# Mutations in a minibinder against a Paenibacillus glycosyl transferase domain protein

The target is a glycosyl transferase family 28 C-terminal domain-containing protein from Paenibacillus.

Target sequence: MILITVGTQRFQFNRLLRSVDQLVEEGVLTDSVIAQIGYSDYKPRQYTYADFYKLEEMDQLTRACDVCITHGGIGSILNALKYNKKVIVMPRRRSLGEHVDDHQAEISTAFGEKGYIQVAEDVDQLRLLLTEIDHLHFNAYIQEESNLLHAIKAYLQTLG

Starting binder: MSLFLELLDIRIEVFNKMDAFNLEEDFDKVQEIIEEVLNEVGENKSVKEVLEEVLKKVKKKVKKGELSKKAEKIVKEMLEEIKN

Predicted starting complex, target first:
Amino acid sequence: MILITVGTQRFQFNRLLRSVDQLVEEGVLTDSVIAQIGYSDYKPRQYTYADFYKLEEMDQLTRACDVCITHGGIGSILNALKYNKKVIVMPRRRSLGEHVDDHQAEISTAFGEKGYIQVAEDVDQLRLLLTEIDHLHFNAYIQEESNLLHAIKAYLQTLG
Amino acid sequence: MSLFLELLDIRIEVFNKMDAFNLEEDFDKVQEIIEEVLNEVGENKSVKEVLEEVLKKVKKKVKKGELSKKAEKIVKEMLEEIKN
Repeated sequence: MILITVGTQRFQFNRLLRSVDQLVEEGVLTDSVIAQIGYSDYKPRQYTYADFYKLEEMDQLTRACDVCITHGGIGSILNALKYNKKVIVMPRRRSLGEHVDDHQAEISTAFGEKGYIQVAEDVDQLRLLLTEIDHLHFNAYIQEESNLLHAIKAYLQTLG
Repeated sequence: MSLFLELLDIRIEVFNKMDAFNLEEDFDKVQEIIEEVLNEVGENKSVKEVLEEVLKKVKKKVKKGELSKKAEKIVKEMLEEIKN
């Protein structure tokens, strides 16, 4: 099962939802697709969706998915990574009216550089990643509170 | 290292703490506040200065009943851990 999430903020993300419909129509996506579309005006034609899921339902869908495709909200990424899911991010872009800033793109770049996620800028990149998904490597995410803070403090000390 | 990247590791730790206490809704609201502060402050501000502004906004929402006191304590703890 493929899970699609676009977040809960009052922003459209029709570009991702249309891209997924296109890939289903092309036969690239043959597994079941379930989407949370938020406030998006575009209504998927080829897959199951709801505007929002309750937190418990979203958690169950996240645990059940093989791949999560999301908008680049830090919460959506981390919720999938805590279950060690394969995560692809299509980040929202300010220039496309999808958000007030490009912080989702910056978050996506950082998580991608850590090897935790793959980033798709458009439908062509999404197609490529989904076609090769079984051969892509994703680093395991480990939730260790103290190690992360220690790394930050150690790095800041090297700056003098 | 950019202010955004320095904050990313702290935002991840906030997630881990809030997830342990089942505060997922509060996590999203705190992240929105961090984003607002990042858009309001210049790149010359420190992580500490950003978290101080975040804490001010968090306290206001707690007073209004829009965030839990546990979420406020987590943000305050992060600020105290950064102070060296």

All structures and changes in binding described here are computed, and none has been confirmed by measurement.

## Round 1: Q31E

Predicted binding after Q31E is essentially unchanged, and the starting design remains the parent sequence. In the binder's second helix, glutamate rests against target Ile74 just as the similarly shaped glutamine does. The added charge finds no partner in this pose.

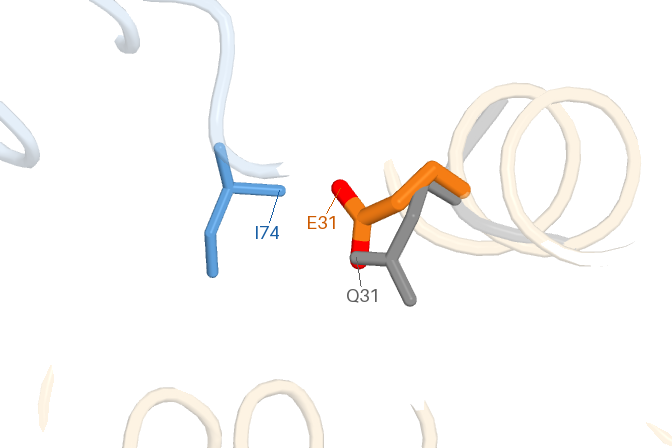
Q31E beside target Ile74, with the old side chain in gray, the new one in orange and target residues in blue. Only one of the repeated predictions is pictured each time, with dashes for its possible hydrogen bonds; only those that persist from model to model count as bonds in the text.

## Round 2: V14L

According to the structural model, V14L increases binding, and the variant becomes the parent sequence. Neither valine nor leucine at this first-helix position touches the target consistently, so the contacts do not explain the gain. The pose shifts, and leucine, which favors helices more than valine does, may act through the binder's own fold.

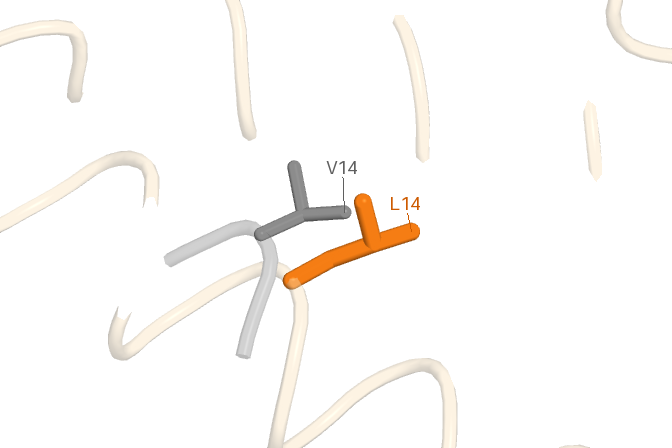
V14L, with no target residue near enough to draw.

## Round 3: E24D, E35K, E81A

Owing to E24D, E35K and E81A together, the modelled complex weakens greatly, and the set is dropped. In the second helix, binder Glu24 lies against target Leu55 and hydrogen-bonds to Asn79, whereas the shorter aspartate only grazes Leu55. Lys35 removes a like-charge pairing with target Asp101 but gives up packing on His103. Ala81, in the fourth helix, merely brushes target Ile152. The pose shifts, and no single mutation can be blamed.

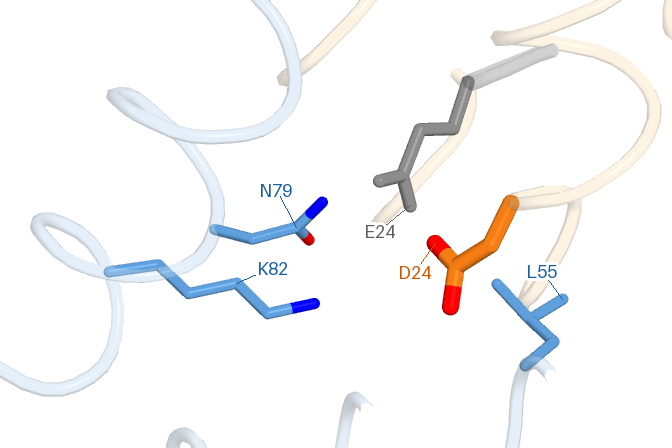
E24D with target Leu55, Asn79 and Lys82.

## Round 4: Q31K

Predicted binding after Q31K is sharply reduced, and the mutation is discarded. Binder Gln31 sits against target Ile74, but with lysine the binder cannot be placed reliably. Ile74 begins a target helix, where exposed backbone NH groups plausibly disfavor a nearby positive charge.

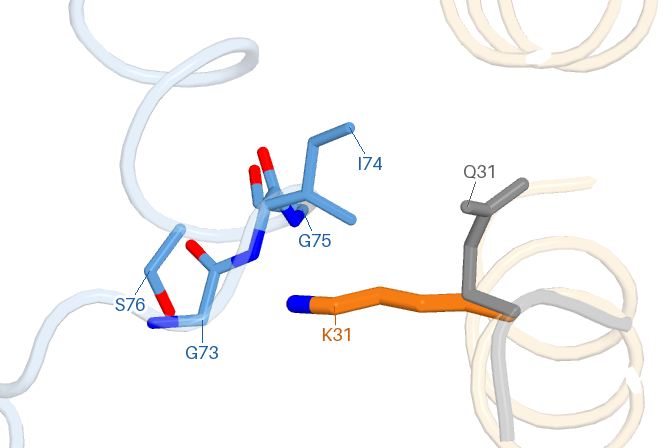
Q31K overlaid on the earlier design's pose, with target Gly73, Ile74, Gly75 and Ser76.

## Round 5: E81V

According to the structural model, E81V leaves binding about the same, so the parent sequence stands. Binder Glu81 has no lasting contact, while valine meets target Leu149 and Lys153 and forms a backbone hydrogen bond with the latter. Binder Asp9 and Ile12 also gain packing, yet these additions bring no clear predicted benefit.

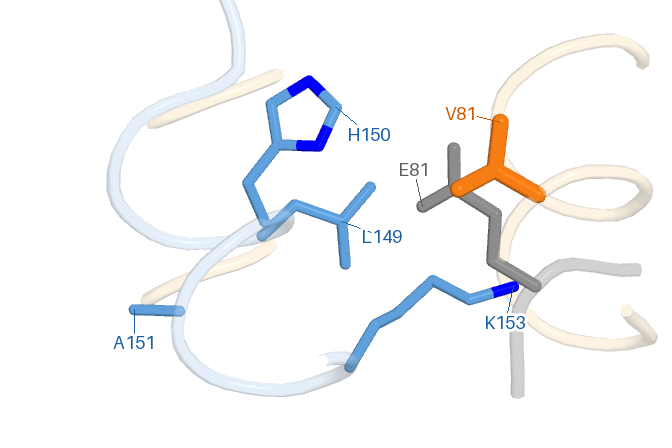
E81V with target Leu149, His150, Ala151 and Lys153.

## Round 6: D19A

Owing to D19A, the modelled complex weakens, and aspartate is retained. Binder Asp19, in the first helix, lies against target Lys82, forms a salt bridge with it and hydrogen-bonds to Gln143. Alanine does none of this. Hydrogen bonds from binder Asn16 to target Gln143 and from binder Glu24 to target Asn79 also vanish, suggesting that the carboxylate steadies a wider polar network.

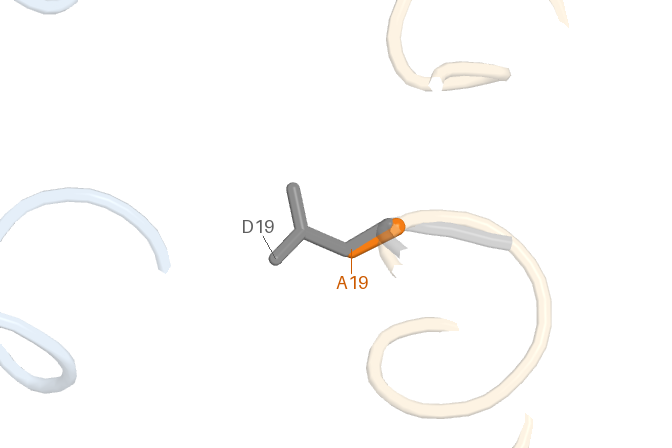
D19A with the old binder overlaid on the new pose and no target residue near enough to draw.

## Round 7: N16F

Predicted binding after N16F is reduced, and the parent sequence is kept. Binder Asn16 hydrogen-bonds to target Tyr141 and Gln143. Phenylalanine cannot replace those bonds and finds no stable packing instead. The pose shifts, and binder Asp19 also loses its bond to Gln143, so this site appears to suit a small polar group.

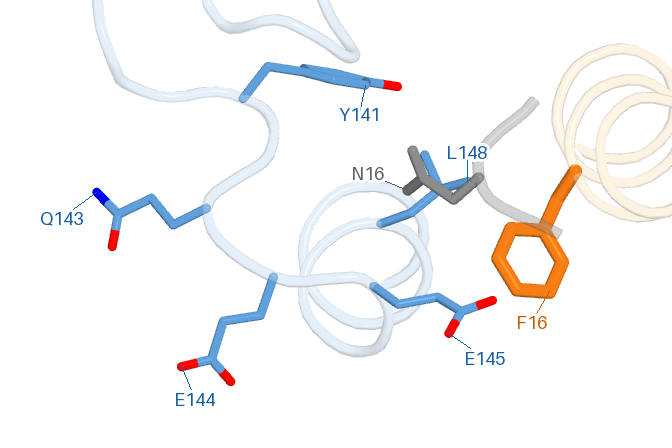
N16F with target Tyr141, Gln143, Glu144, Glu145 and Leu148.

## Round 8: E24Q

According to the structural model, E24Q increases binding, and it joins V14L in the parent sequence. Glutamine keeps the contact with target Leu55 but loses the hydrogen bond to Asn79. As the pose shifts, binder Arg11 loses its packing on target Ile74, and binder Asp19 its bond to Gln143. These losses do not explain the gain, though a neutral amide may be easier than a carboxylate to place beside leucine.

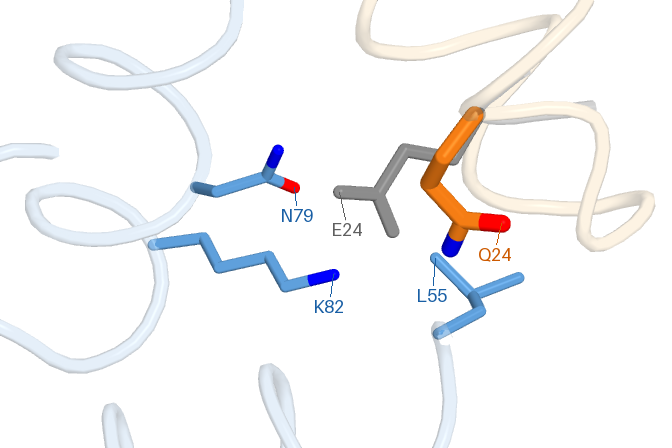
E24Q with target Leu55, Asn79 and Lys82.

## Round 9: M1L, F27M, D28E

Owing to M1L, F27M and D28E together, the modelled complex weakens severely, and none is kept. In the parent sequence, Met1 has no persistent contact, Phe27 covers target Ile74 and Gly75, and Asp28 skims Gly75. The variant has no reliable pose. Loss of the aromatic ring is a plausible cause, but this round does not isolate it.

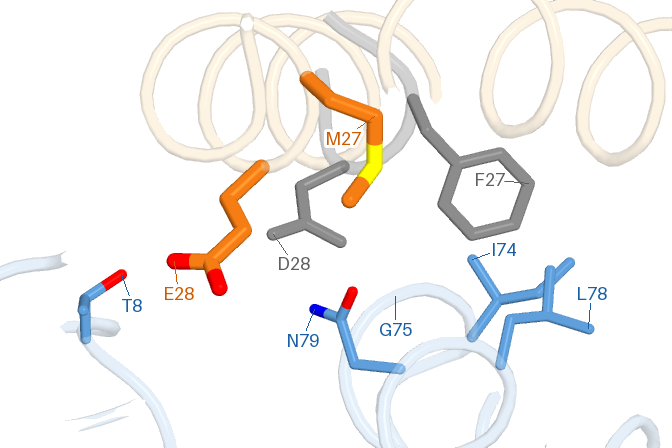
F27M and D28E with target Thr8, Ile74, Gly75, Leu78 and Asn79.

## Round 10: F15N

Predicted binding after F15N is greatly reduced, and phenylalanine stays. From the first helix, binder Phe15 spans target Leu78, Asn79 and Lys82, whereas asparagine reaches only Leu78. The pose shifts, and binder Asp19 stops packing against Lys82. A small amide probably cannot cover the surface that the ring buries.

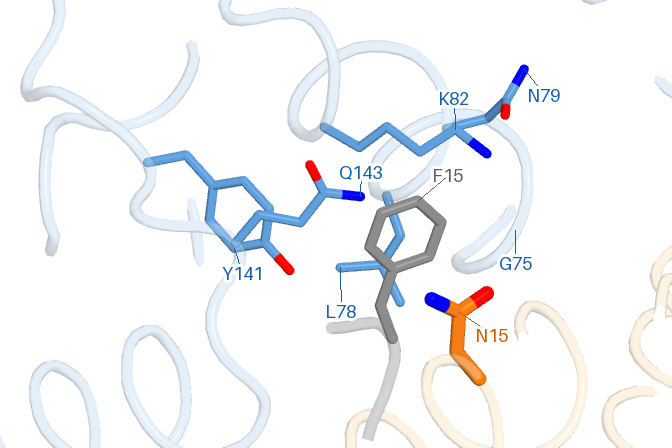
F15N with target Gly75, Leu78, Asn79, Lys82, Tyr141 and Gln143.

## Round 11: D9P, R11Q, Q31E

According to the structural model, D9P, R11Q and Q31E together increase binding greatly, and all enter the parent sequence. In the first helix, Asp9 only grazes target Lys114, while proline nestles against Lys153 and Leu156. Gln11 settles on target Ile74, which arginine only skims. Glu31 adds packing on target Gly73 and hydrogen-bonds to the backbone of Ile74 and Gly75, as suits a carboxylate at the start of a helix.

In the shifted pose, binder Met1 reaches target Leu156, binder Ser2 bonds to Glu106, and binder Phe4 moves from Glu106 and Ile107 to Asp101. Q31E alone makes little predicted difference in round 1, so its new bonds may depend on this pose. The credit belongs to the combination.

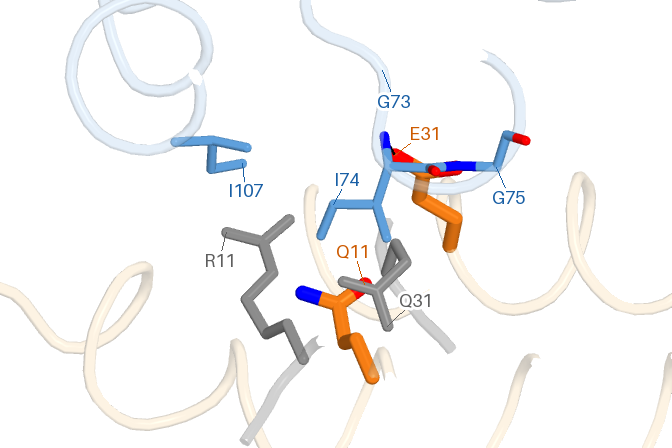
Q31E and R11Q with target Gly73, Ile74, Gly75 and Ile107.

## Round 12: Q24L

Owing to Q24L, the modelled complex weakens, and glutamine is retained. Binder Gln24 rests on target Leu55, but leucine only brushes Leu55, Asn79 and Lys82, and binder Phe27 slips off target Ile74. An unbranched, polar-tipped side chain seems to fit this partly polar site better than a branched hydrophobic one.

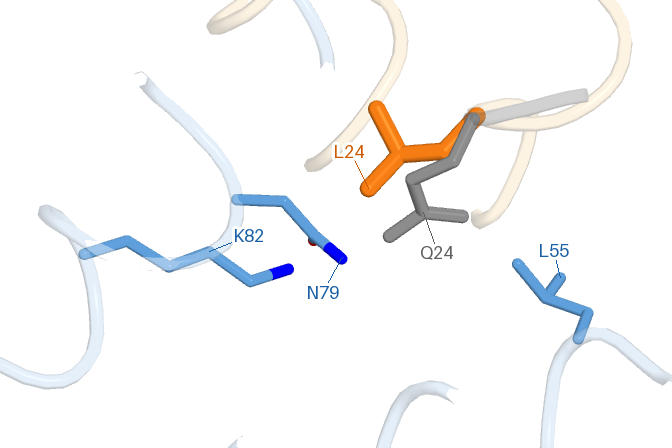
Q24L with target Leu55, Asn79 and Lys82.

## Round 13: F27I

Predicted binding after F27I is sharply reduced, and the mutation is dropped. Binder Phe27 lies over target Ile74 and Gly75, while isoleucine holds no lasting contact. Farther along the second helix, Glu35 loses its packing on target His103, and Asn39 its bond to target Asp101. Glycine leaves the backbone exposed, and a flat ring probably covers it better than a shorter, branched side chain.

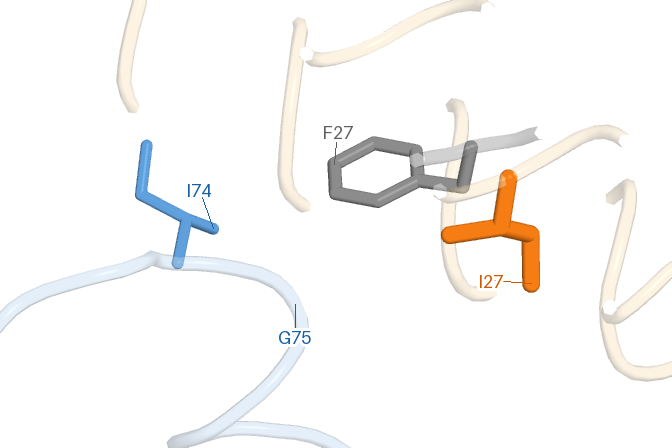
F27I with target Ile74 and Gly75.

## Round 14: F15E

According to the structural model, F15E decreases binding greatly, so the parent sequence stands. Binder Phe15 now covers target Gly75, Leu78, Asn79 and Lys82, and glutamate keeps only Leu78, forming no salt bridge with Lys82. Binder Leu8 also leaves target Phe111, and binder Asn16 loses its bond to Gln143. As with asparagine, lost nonpolar coverage is the likely cause.

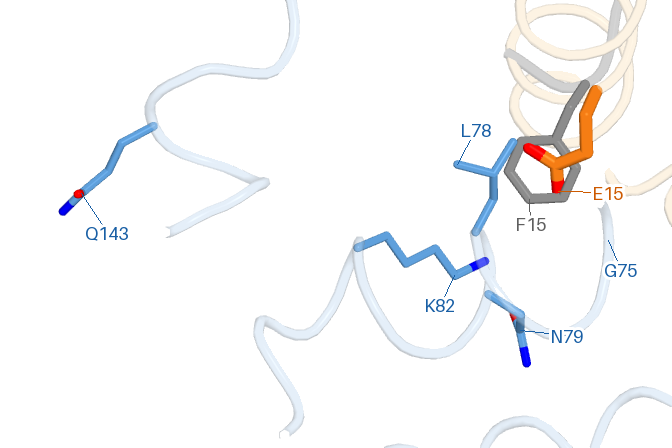
F15E with target Gly75, Leu78, Asn79, Lys82 and Gln143.

## Round 15: E31K

Owing to E31K, the modelled complex weakens, and glutamate stays. Lysine still touches target Ile74 but loses the Gly73 contact and the backbone hydrogen bonds to Ile74 and Gly75. Binder Gln11 also leaves Ile74. Lysine cannot accept bonds from backbone NH groups, whereas glutamine and glutamate both can, which may explain why it fares worse than either.

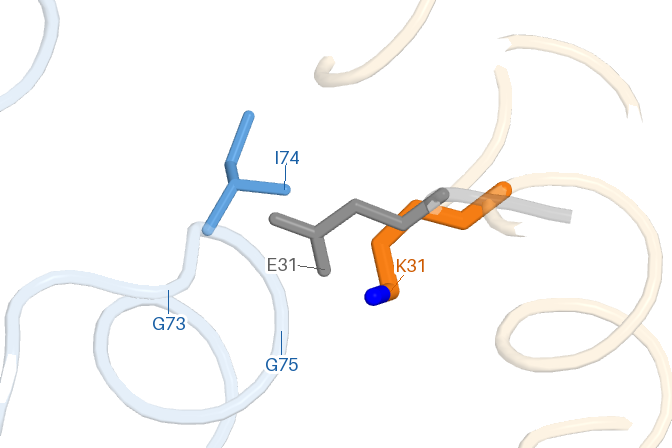
E31K with target Gly73, Ile74 and Gly75.

## Round 16: F15I, N16R, D19E

Predicted binding after F15I, N16R and D19E is greatly reduced, and all are discarded. Ile15 touches target Ile74 and Leu78 but gives up Gly75, Asn79 and Lys82. Arg16 loses the bonds that asparagine makes to target Tyr141 and Gln143. Glu19 preserves the salt bridge to target Lys82, without the packing or the Gln143 bond. The pose shifts, and the individual contributions cannot be separated.

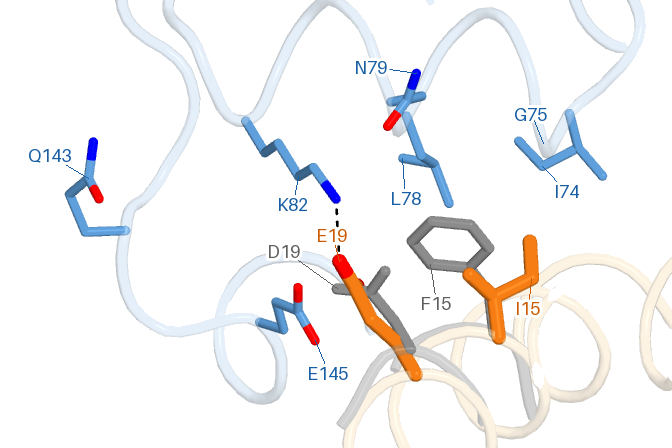
F15I and D19E with target Ile74, Gly75, Leu78, Asn79, Lys82, Gln143 and Glu145.

## Round 17: E13Q, F15M, E35Q

According to the structural model, E13Q, F15M and E35Q together decrease binding greatly, and the parent sequence is kept. Gln13 preserves the contact with target Leu149. Met15 retains target Gly75 and Leu78 but loses Asn79 and Lys82. Gln35 still bonds to target Gln9, but no longer bonds to or packs against His103. The result fits earlier replacements of binder Phe15, although the other mutations may contribute.

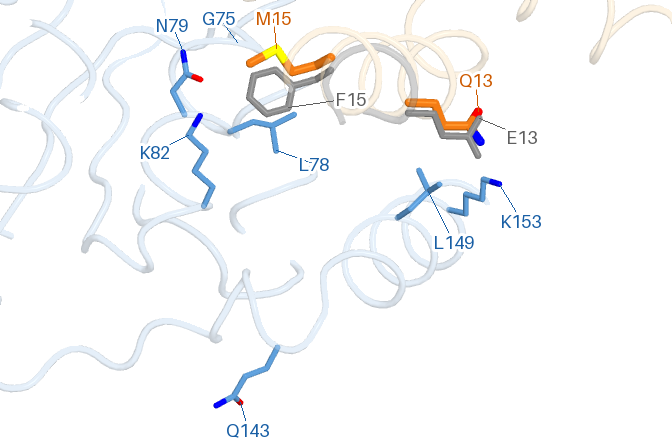
F15M and E13Q with target Gly75, Leu78, Asn79, Lys82, Gln143, Leu149 and Lys153.

## Round 18: L5Y

Owing to L5Y, the modelled complex weakens, and leucine is retained. Early in the first helix, binder Leu5 sits against target Glu106 and Leu156, whereas tyrosine only grazes Glu106. Binder Met1 loses target Leu156, and binder Leu8 loses target Phe111, suggesting that the larger ring unsettles this end of the helix.

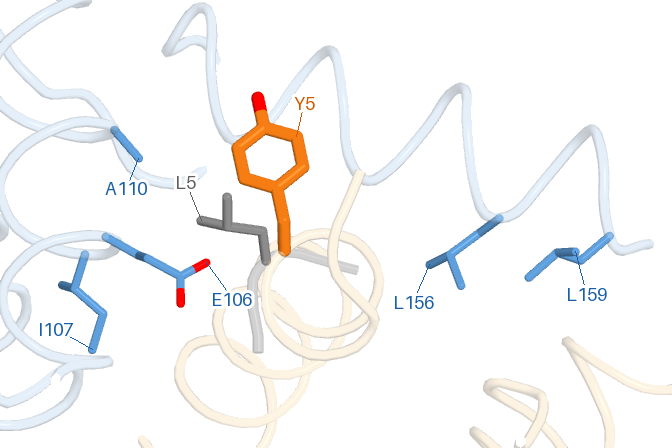
L5Y with target Glu106, Ile107, Ala110, Leu156 and Leu159.

## The final design

The best design overall comes from round 11 and carries D9P, R11Q, V14L, E24Q and Q31E. It is predicted to bind far better than the starting design, with a confidently modelled interface.

Final binder: MSLFLELLPIQIELFNKMDAFNLQEDFDKVEEIIEEVLNEVGENKSVKEVLEEVLKKVKKKVKKGELSKKAEKIVKEMLEEIKN

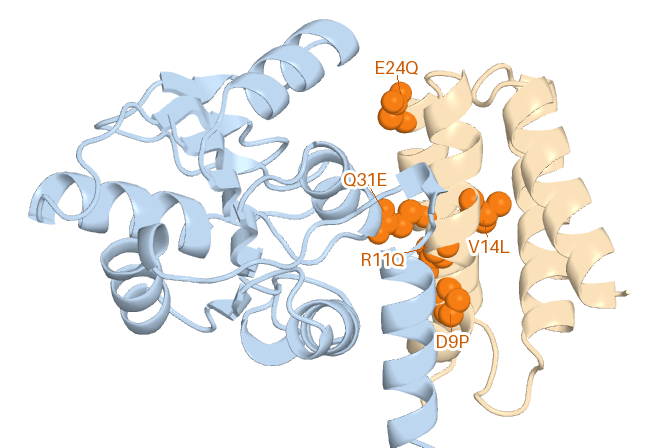
The whole final complex, with the target in pale blue, the binder in pale orange and side chains that differ from the start as orange spheres.

## What the target wants from a binder

The predictions favor phenylalanine at binder positions 15 and 27, covering the target helix from Ile74 to Lys82. Beside these rings, they favor binder Asn16 for bonds to target Tyr141 and Gln143, and binder Asp19 for target Lys82 and Gln143. Position 31 suits a hydrogen-bond acceptor, with glutamate engaging the target backbone at Ile74 and Gly75 in the final pose. Position 24 suits a neutral glutamine against target Leu55.

Binder Leu5, Leu8, Pro9 and Ile12 form a nonpolar face against the target's last helix, including Leu149, Ile152 and Leu156. Pro9 and Gln11 are supported only in combination with Glu31, while Leu14 appears to help indirectly.

The predictions disfavor replacing Phe15 or Phe27, placing lysine at position 31, putting the tested nonpolar side chains at positions 16, 19 or 24, and enlarging Leu5 to tyrosine.